The target is a GST N-terminal domain-containing protein from Acalyptratae, possibly just one domain of it.

Target sequence: MSAPILYYDDRSPPVRSCLMLIKMLNINVELRFVDLFKGAQFDKDFLALNPQHSVPTLVHNELLLTDSHVILIHLAEHFDEAGKWWPKEYADRMKVFNRLFFECSFLFRRDSDLMVLSRRVNCKL

Starting nanobody, numbered sequentially along the chain: DVQLVESGGGLVQAGGSLRVSCAASGRTSSINDMGWFRQAPGKEREFVAAINVNLDLTYYADSVKGRFTISRDSAKNTVYLQMNSLKPEDTAVYYCAASGRSNSYSITEANPDYYWGQGTQVTVSS

Structure prediction before any mutation:
Amino acid sequence: MSAPILYYDDRSPPVRSCLMLIKMLNINVELRFVDLFKGAQFDKDFLALNPQHSVPTLVHNELLLTDSHVILIHLAEHFDEAGKWWPKEYADRMKVFNRLFFECSFLFRRDSDLMVLSRRVNCKL
Amino acid sequence: DVQLVESGGGLVQAGGSLRVSCAASGRTSSINDMGWFRQAPGKEREFVAAINVNLDLTYYADSVKGRFTISRDSAKNTVYLQMNSLKPEDTAVYYCAASGRSNSYSITEANPDYYWGQGTQVTVSS
Repeated sequence: MSAPILYYDDRSPPVRSCLMLIKMLNINVELRFVDLFKGAQFDKDFLALNPQHSVPTLVHNELLLTDSHVILIHLAEHFDEAGKWWPKEYADRMKVFNRLFFECSFLFRRDSDLMVLSRRVNCKL
Repeated sequence: DVQLVESGGGLVQAGGSLRVSCAASGRTSSINDMGWFRQAPGKEREFVAAINVNLDLTYYADSVKGRFTISRDSAKNTVYLQMNSLKPEDTAVYYCAASGRSNSYSITEANPDYYWGQGTQVTVSS
């Protein structure tokens, strides 16, 4: 089984979430930098890999994953054997999904005065 | 410019352990990754292990995974490679490499544009 390859720019908050999990689980991941400030996501070779021109992009066992939440789930299911961050019990896992997607849906509402909570939600986990 | 100085190589019995070090000096703030390559006689230089110095994320070649550990002392700009359960096949000159951050690079591929140390010999006797 080959090591995952993560295309990243650590200035991107969704990428930071993936990097945090990789660090916490000590996952052997090959990192490839995509310089978003210089437009490297539009380079011919990267567009051929990921036409959505987004990071994070994960390649593992011929699987291409381009959404940070899907990447987090994939990494957790394959590398969190103890279940510390990704519960093995279905109901608990669904609670994690519910929290994760809710917090990212409210990302733009982390401003000063809003509706749900003044607490910050950070998709980097 | 960045200068890299390896130390700690030597002769060790199979099954033994050895730690090599790489100290970086100069414009070290430009370094994004540091790592180790090795070259056995008559072979091409091959990737061993790397650490991203800003994220403290590690990556290992399959041939050393579980036996070697790369680590960093940020205060000293020094990277270590702890080599356990050494085999005669690990005999090589070990080179420290460092790279800044550029588009689409991966430290896992040897590149003449990296900063390279002079190398330190590791010999594992059977």

Nothing here is measured in a lab: every structure and every outcome is a computed prediction.

Is it correct to say that the L55Y+D56F+S106A mutant outperforms the starting design?

Prediction: No, it does far worse, with no reliable pose. In the binder's CDR2, Leu55 normally rests against target Tyr8, Asp10 and Leu19, while Asp56 only grazes target Lys23. In CDR3, Ser106 hydrogen-bonds to target Glu30. Alanine cannot make that bond, and two new rings may crowd CDR2, but the effects cannot be separated.

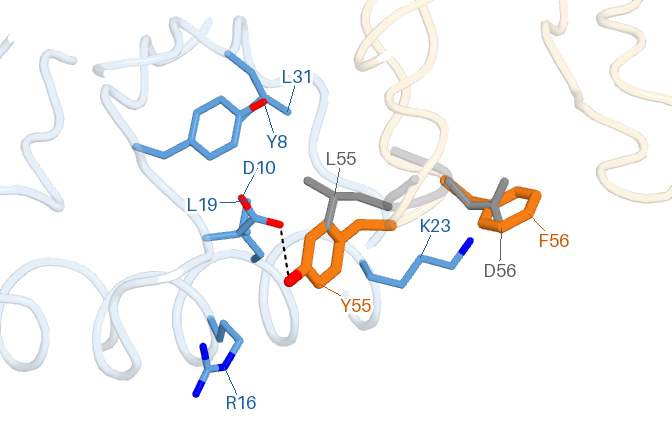
L55Y and D56F near target Tyr8, Asp10, Leu19 and Lys23, with old side chains gray, new ones orange and target residues blue. Each close-up shows one of several predicted models, with close polar atoms joined by dashes; a bond that most other predictions lack is treated as absent in the text.

Imagine a binder that differs from the starting design only by R101V. How would its predicted affinity compare?

Prediction: Much lower, and the model finds no convincing placement. CDR3's Arg101 forms a salt bridge with target Asp10 and lies against target Phe33. Valine has neither the charge nor the reach, which probably outweighs any relief from repulsion by the target's nearby Arg11.

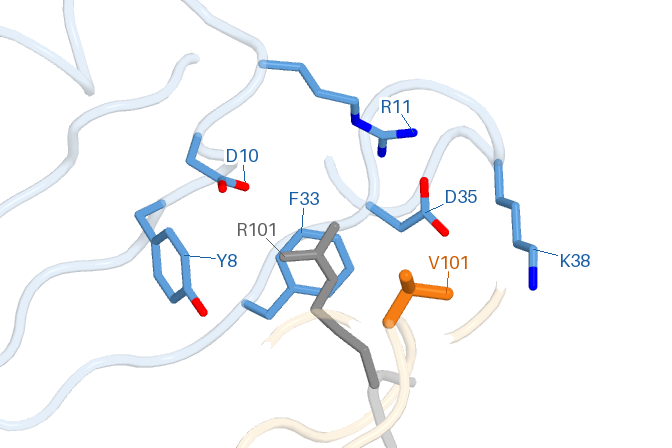
R101V near target Asp10, Arg11 and Phe33.

True or false: L57F+Y105R+T108R would boost predicted affinity.

Prediction: False; it falls steeply, leaving no dependable pose. The binder's Leu57 nestles among target Ile22, Lys23 and Leu31, where a rigid ring may fit poorly. The mutant also replaces CDR3's Tyr105, a marginal contact, and Thr108, which hydrogen-bonds to target Glu30, so the cause is uncertain.

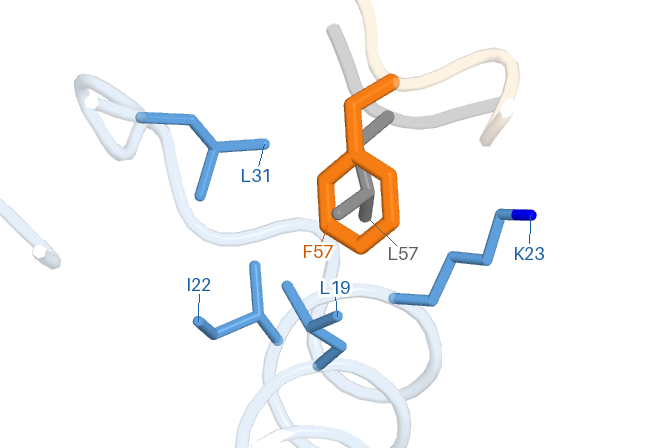
L57F among target Leu19, Ile22, Lys23 and Leu31.

Does D56R+L57S+T108H outperform the best design so far, still the starting one?

Prediction: No, it underperforms badly and cannot be placed with confidence. Serine at binder position 57 offers little to the greasy patch that leucine covers, and Arg56 may bring positive charge near target Lys23. Either could matter, as could replacing Thr108 beside target Glu30.

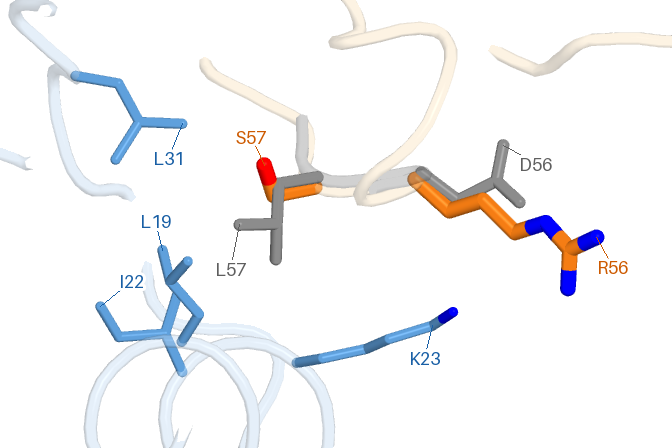
L57S and D56R, laid onto the earlier design's pose, near target Ile22, Lys23 and Leu31.

Suppose the only mutation is L57K. How would the modelled affinity compare?

Prediction: Far lower, with no trustworthy pose. This time binder position 57 is isolated. Lysine would put a charge against hydrophobic target Ile22 and Leu31, and beside the like-charged Lys23, which suggests that this spot needs a nonpolar side chain.

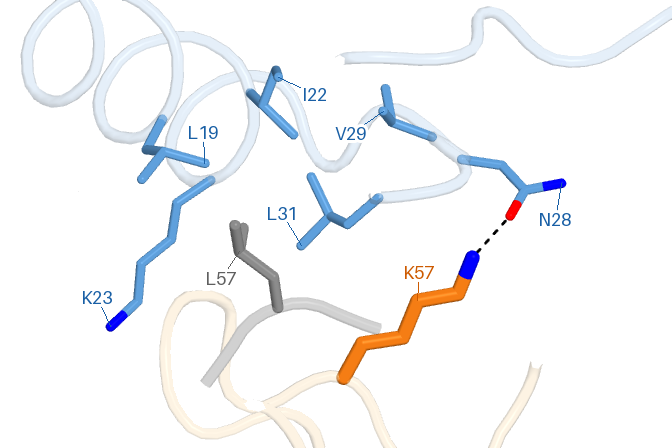
L57K near target Ile22, Lys23 and Leu31.

True or false: T58S would raise predicted affinity.

Prediction: True, it goes up, and this mutant becomes the best design so far. CDR2's Thr58 brushes the target from Asn26 to Val29, whereas serine, one methyl group smaller, brushes only Asn28. Elsewhere, binder Asn103 loses its packing against target Ala40. These contacts do not explain the gain.

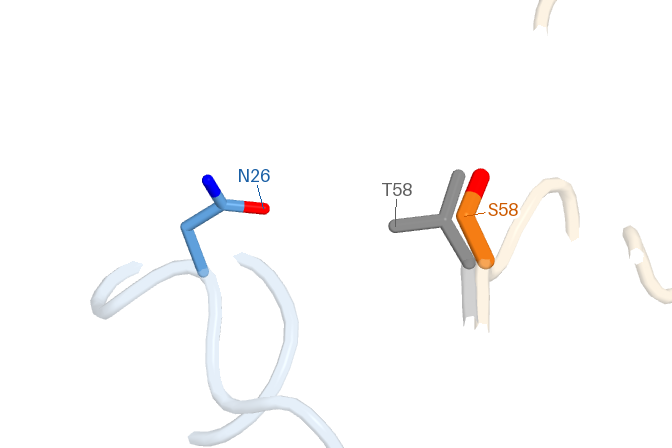
T58S beside target Asn26.

With Ser58 carried forward, is it correct that N32R+L55Y+Y105F outperforms the best design so far?

Prediction: No, it underperforms. In the binder, CDR1's new Arg32 reaches target Phe33, Tyr55 keeps leucine's contacts except that with target Tyr8, and Phe105 remains peripheral. Binder Asn52 and Leu57 gain some packing, but Arg101 loses both its salt bridge to target Asp10 and its contact with Phe33. That loss may be the main cost, though it cannot be traced to one mutation.

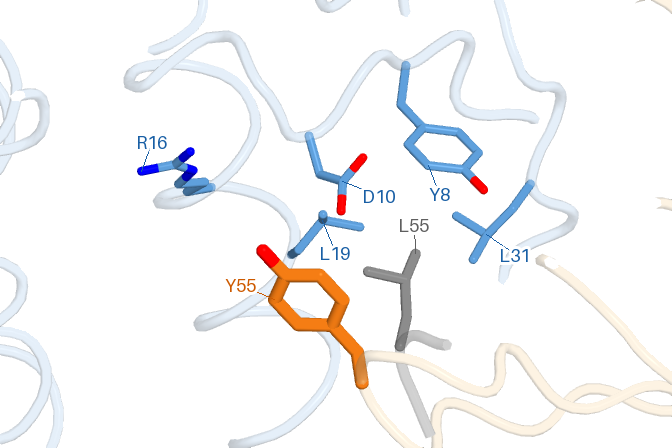
L55Y near target Tyr8, Asp10 and Leu19.

Imagine changing the best design so far only by S106D. What happens to predicted affinity?

Prediction: It drops sharply, and no credible pose remains. The binder's Ser106 hydrogen-bonds to target Glu30. Aspartate replaces that hydroxyl donor with a negative charge facing another negative charge, so it probably trades a bond for repulsion.

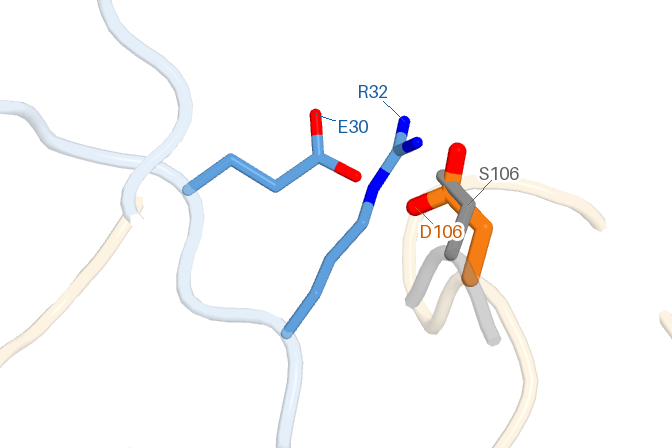
S106D, laid onto the earlier design's pose, near target Glu30 and Arg32.

True or false: N52L would strengthen modelled binding.

Prediction: False; it becomes much weaker. CDR2's Asn52 hydrogen-bonds to target Tyr8. Leucine, of similar size, packs against target Tyr8 and Leu31 but cannot make that bond. Added hydrophobic contact apparently does not make up for a well-placed polar partner.

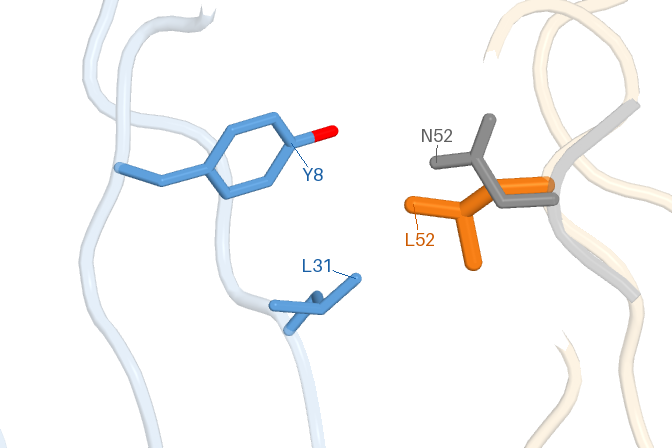
N52L beside target Tyr8 and Leu31.

Is it correct to say that T108K outperforms the best design so far?

Prediction: No, the two are on par, so Thr108 stays. In this design the binder's threonine simply leans on target Glu30, and lysine keeps that contact while adding a salt bridge. The attraction may be offset by the cost of shedding water and restraining a flexible side chain.

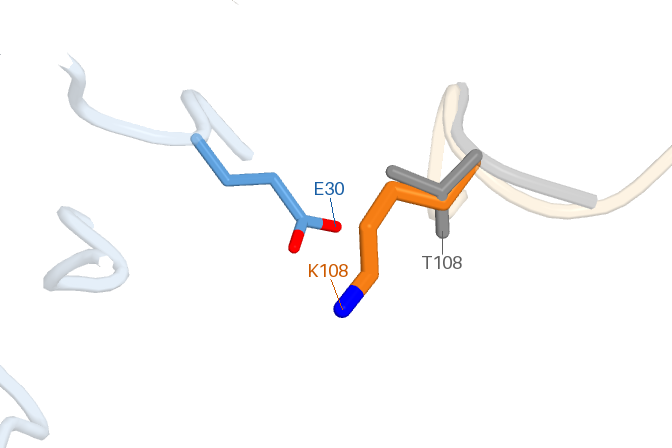
T108K beside target Glu30.

Picture the best design so far with L57W+S58M+Y59N. How would its predicted affinity compare?

Prediction: Much lower, without a reliable placement. Tryptophan may be too bulky where binder Leu57 meets target Lys23 and Leu31, and asparagine can hardly match Tyr59's broad contact with target Ala3, Asn28, Val29 and Glu30. Methionine also enlarges binder position 58, so no single culprit emerges.

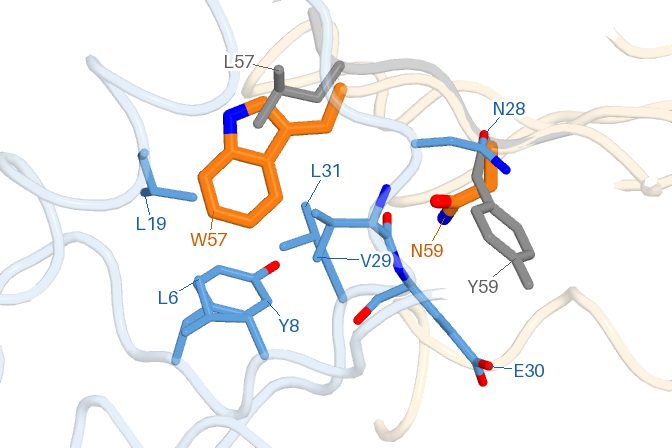
L57W and Y59N, laid onto the earlier design's pose, near target Leu19 and Asn28 through Leu31.

True or false: L55V+L57I+Y105R would boost predicted affinity.

Prediction: True, it rises, and all three mutations join the best design so far. Binder Val55 gives up target Tyr8 but keeps Asp10, Leu19 and a backbone hydrogen bond to Lys23. Binder Ile57 adds target Leu19 and Ile22 to leucine's contacts, while Arg105 stays marginal. Binder Asn52, Tyr60 and Asn103 also gain packing, against target Leu31, Asn28 and Ala40 respectively. Compact, branched side chains may seat CDR2 more snugly, but the credit belongs to the set.

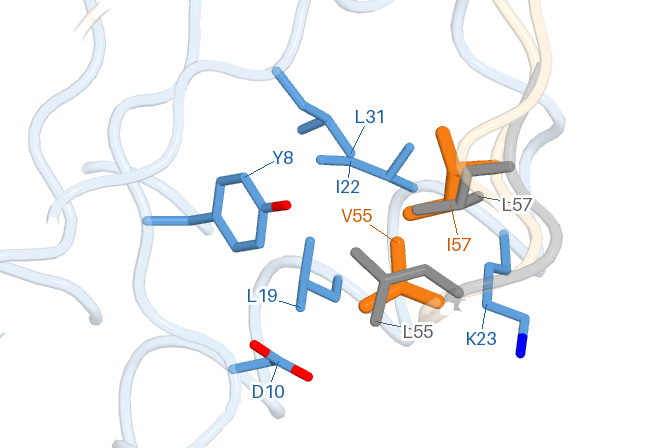
L55V and L57I near target Asp10, Leu19, Ile22, Lys23 and Leu31.

Does N52S+R101G+S102T outperform this new best design?

Prediction: No, it does worse. Binder Ser52 lacks asparagine's hydrogen bond to target Tyr8, Gly101 lacks the salt bridge to target Asp10, and Asn103 lets go of target Asp35 and Ala40. Binder Thr102 now packs against target Asp35, and Asn32 and Val55 pick up contacts, but these seem too little to replace the polar links.

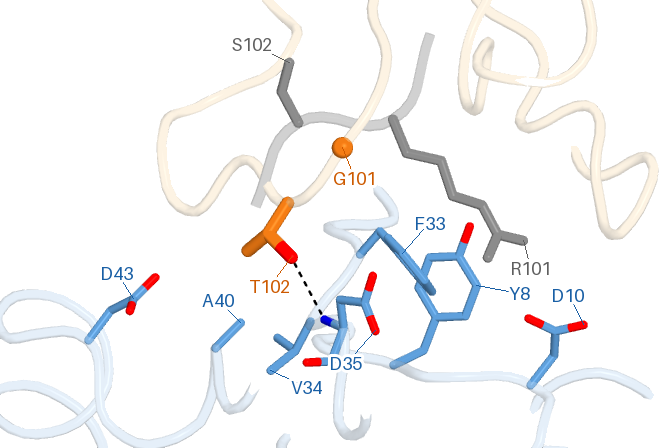
S102T and R101G near target Asp10, Phe33 and Asp35.

Imagine instead N52M+S102L+N103L on the best design so far. How would modelled affinity compare?

Prediction: Far lower, with no convincing pose. Three polar binder residues turn hydrophobic. Ser102 has only slight contact to lose, but Asn52 hydrogen-bonds to target Tyr8 and Asn103 to the backbone of target Asp35. Losing both bonds is a plausible cause.

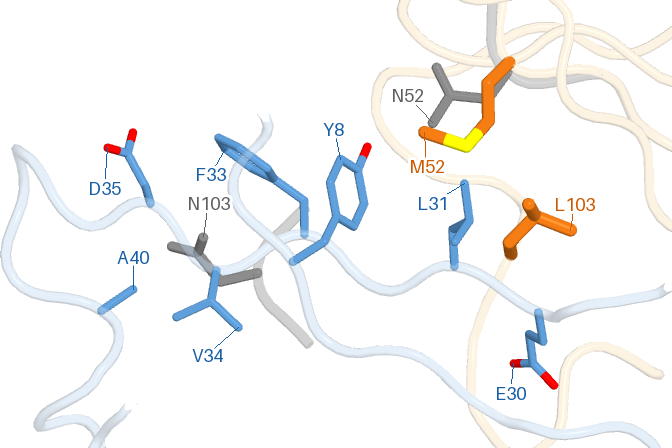
N103L and N52M, laid onto the earlier design's pose, near target Tyr8, Asp35 and Ala40.

True or false: N103S would increase predicted affinity.

Prediction: False; it stays about level, and Asn103 is kept. Serine preserves the hydrogen bond to target Asp35's backbone but loses the packing against Ala40, while binder Asn32 gains a hydrogen bond to target Tyr8. A smaller polar residue seems sufficient here.

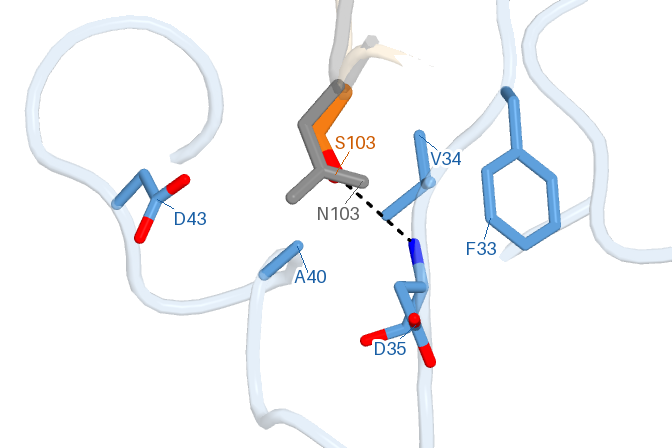
N103S near target Asp35 and Ala40.

The best design overall carries L55V+L57I+T58S+Y105R. It is predicted to bind far better than the starting nanobody, with an interface modelled at moderate confidence.

Final sequence: DVQLVESGGGLVQAGGSLRVSCAASGRTSSINDMGWFRQAPGKEREFVAAINVNVDISYYADSVKGRFTISRDSAKNTVYLQMNSLKPEDTAVYYCAASGRSNSRSITEANPDYYWGQGTQVTVSS

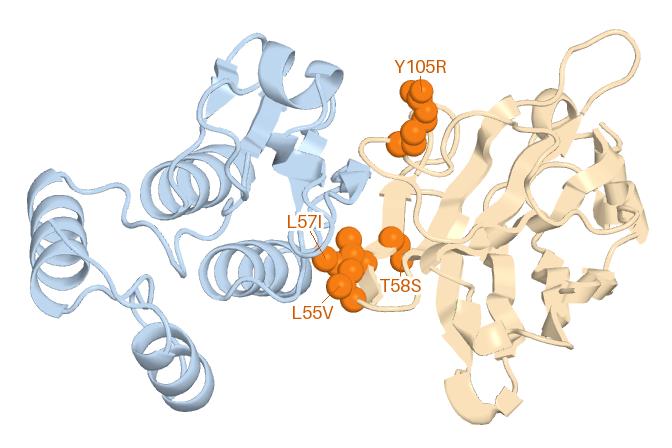
The final complex, with the target pale blue, the binder pale orange and side chains that differ from the start as orange spheres.

So what does this target want from a binder? The predictions favor compact aliphatic side chains at binder positions 55 and 57, covering the target's helical Leu19, Ile22 and Lys23 and its strand residue Leu31. Beside them, they favor a small serine at 58 and retain Tyr59, which joins framework Tyr60 and Lys65 around target Asn28.

They also favor specific polar partners: binder Asn52 for target Tyr8, Arg101 for Asp10, Ser106 for Glu30, and asparagine or serine at 103 for the Asp35 backbone. Binder Ser104 pairs backbone to backbone with target Phe33, and position 108 accepts threonine or lysine.

The changes to avoid are lysine at binder position 57, an acid at 106, a hydrophobic replacement for Asn52 and loss of the arginine at 101. Aromatic rings at 55 or 57 also fare poorly, although they appear only alongside other mutations.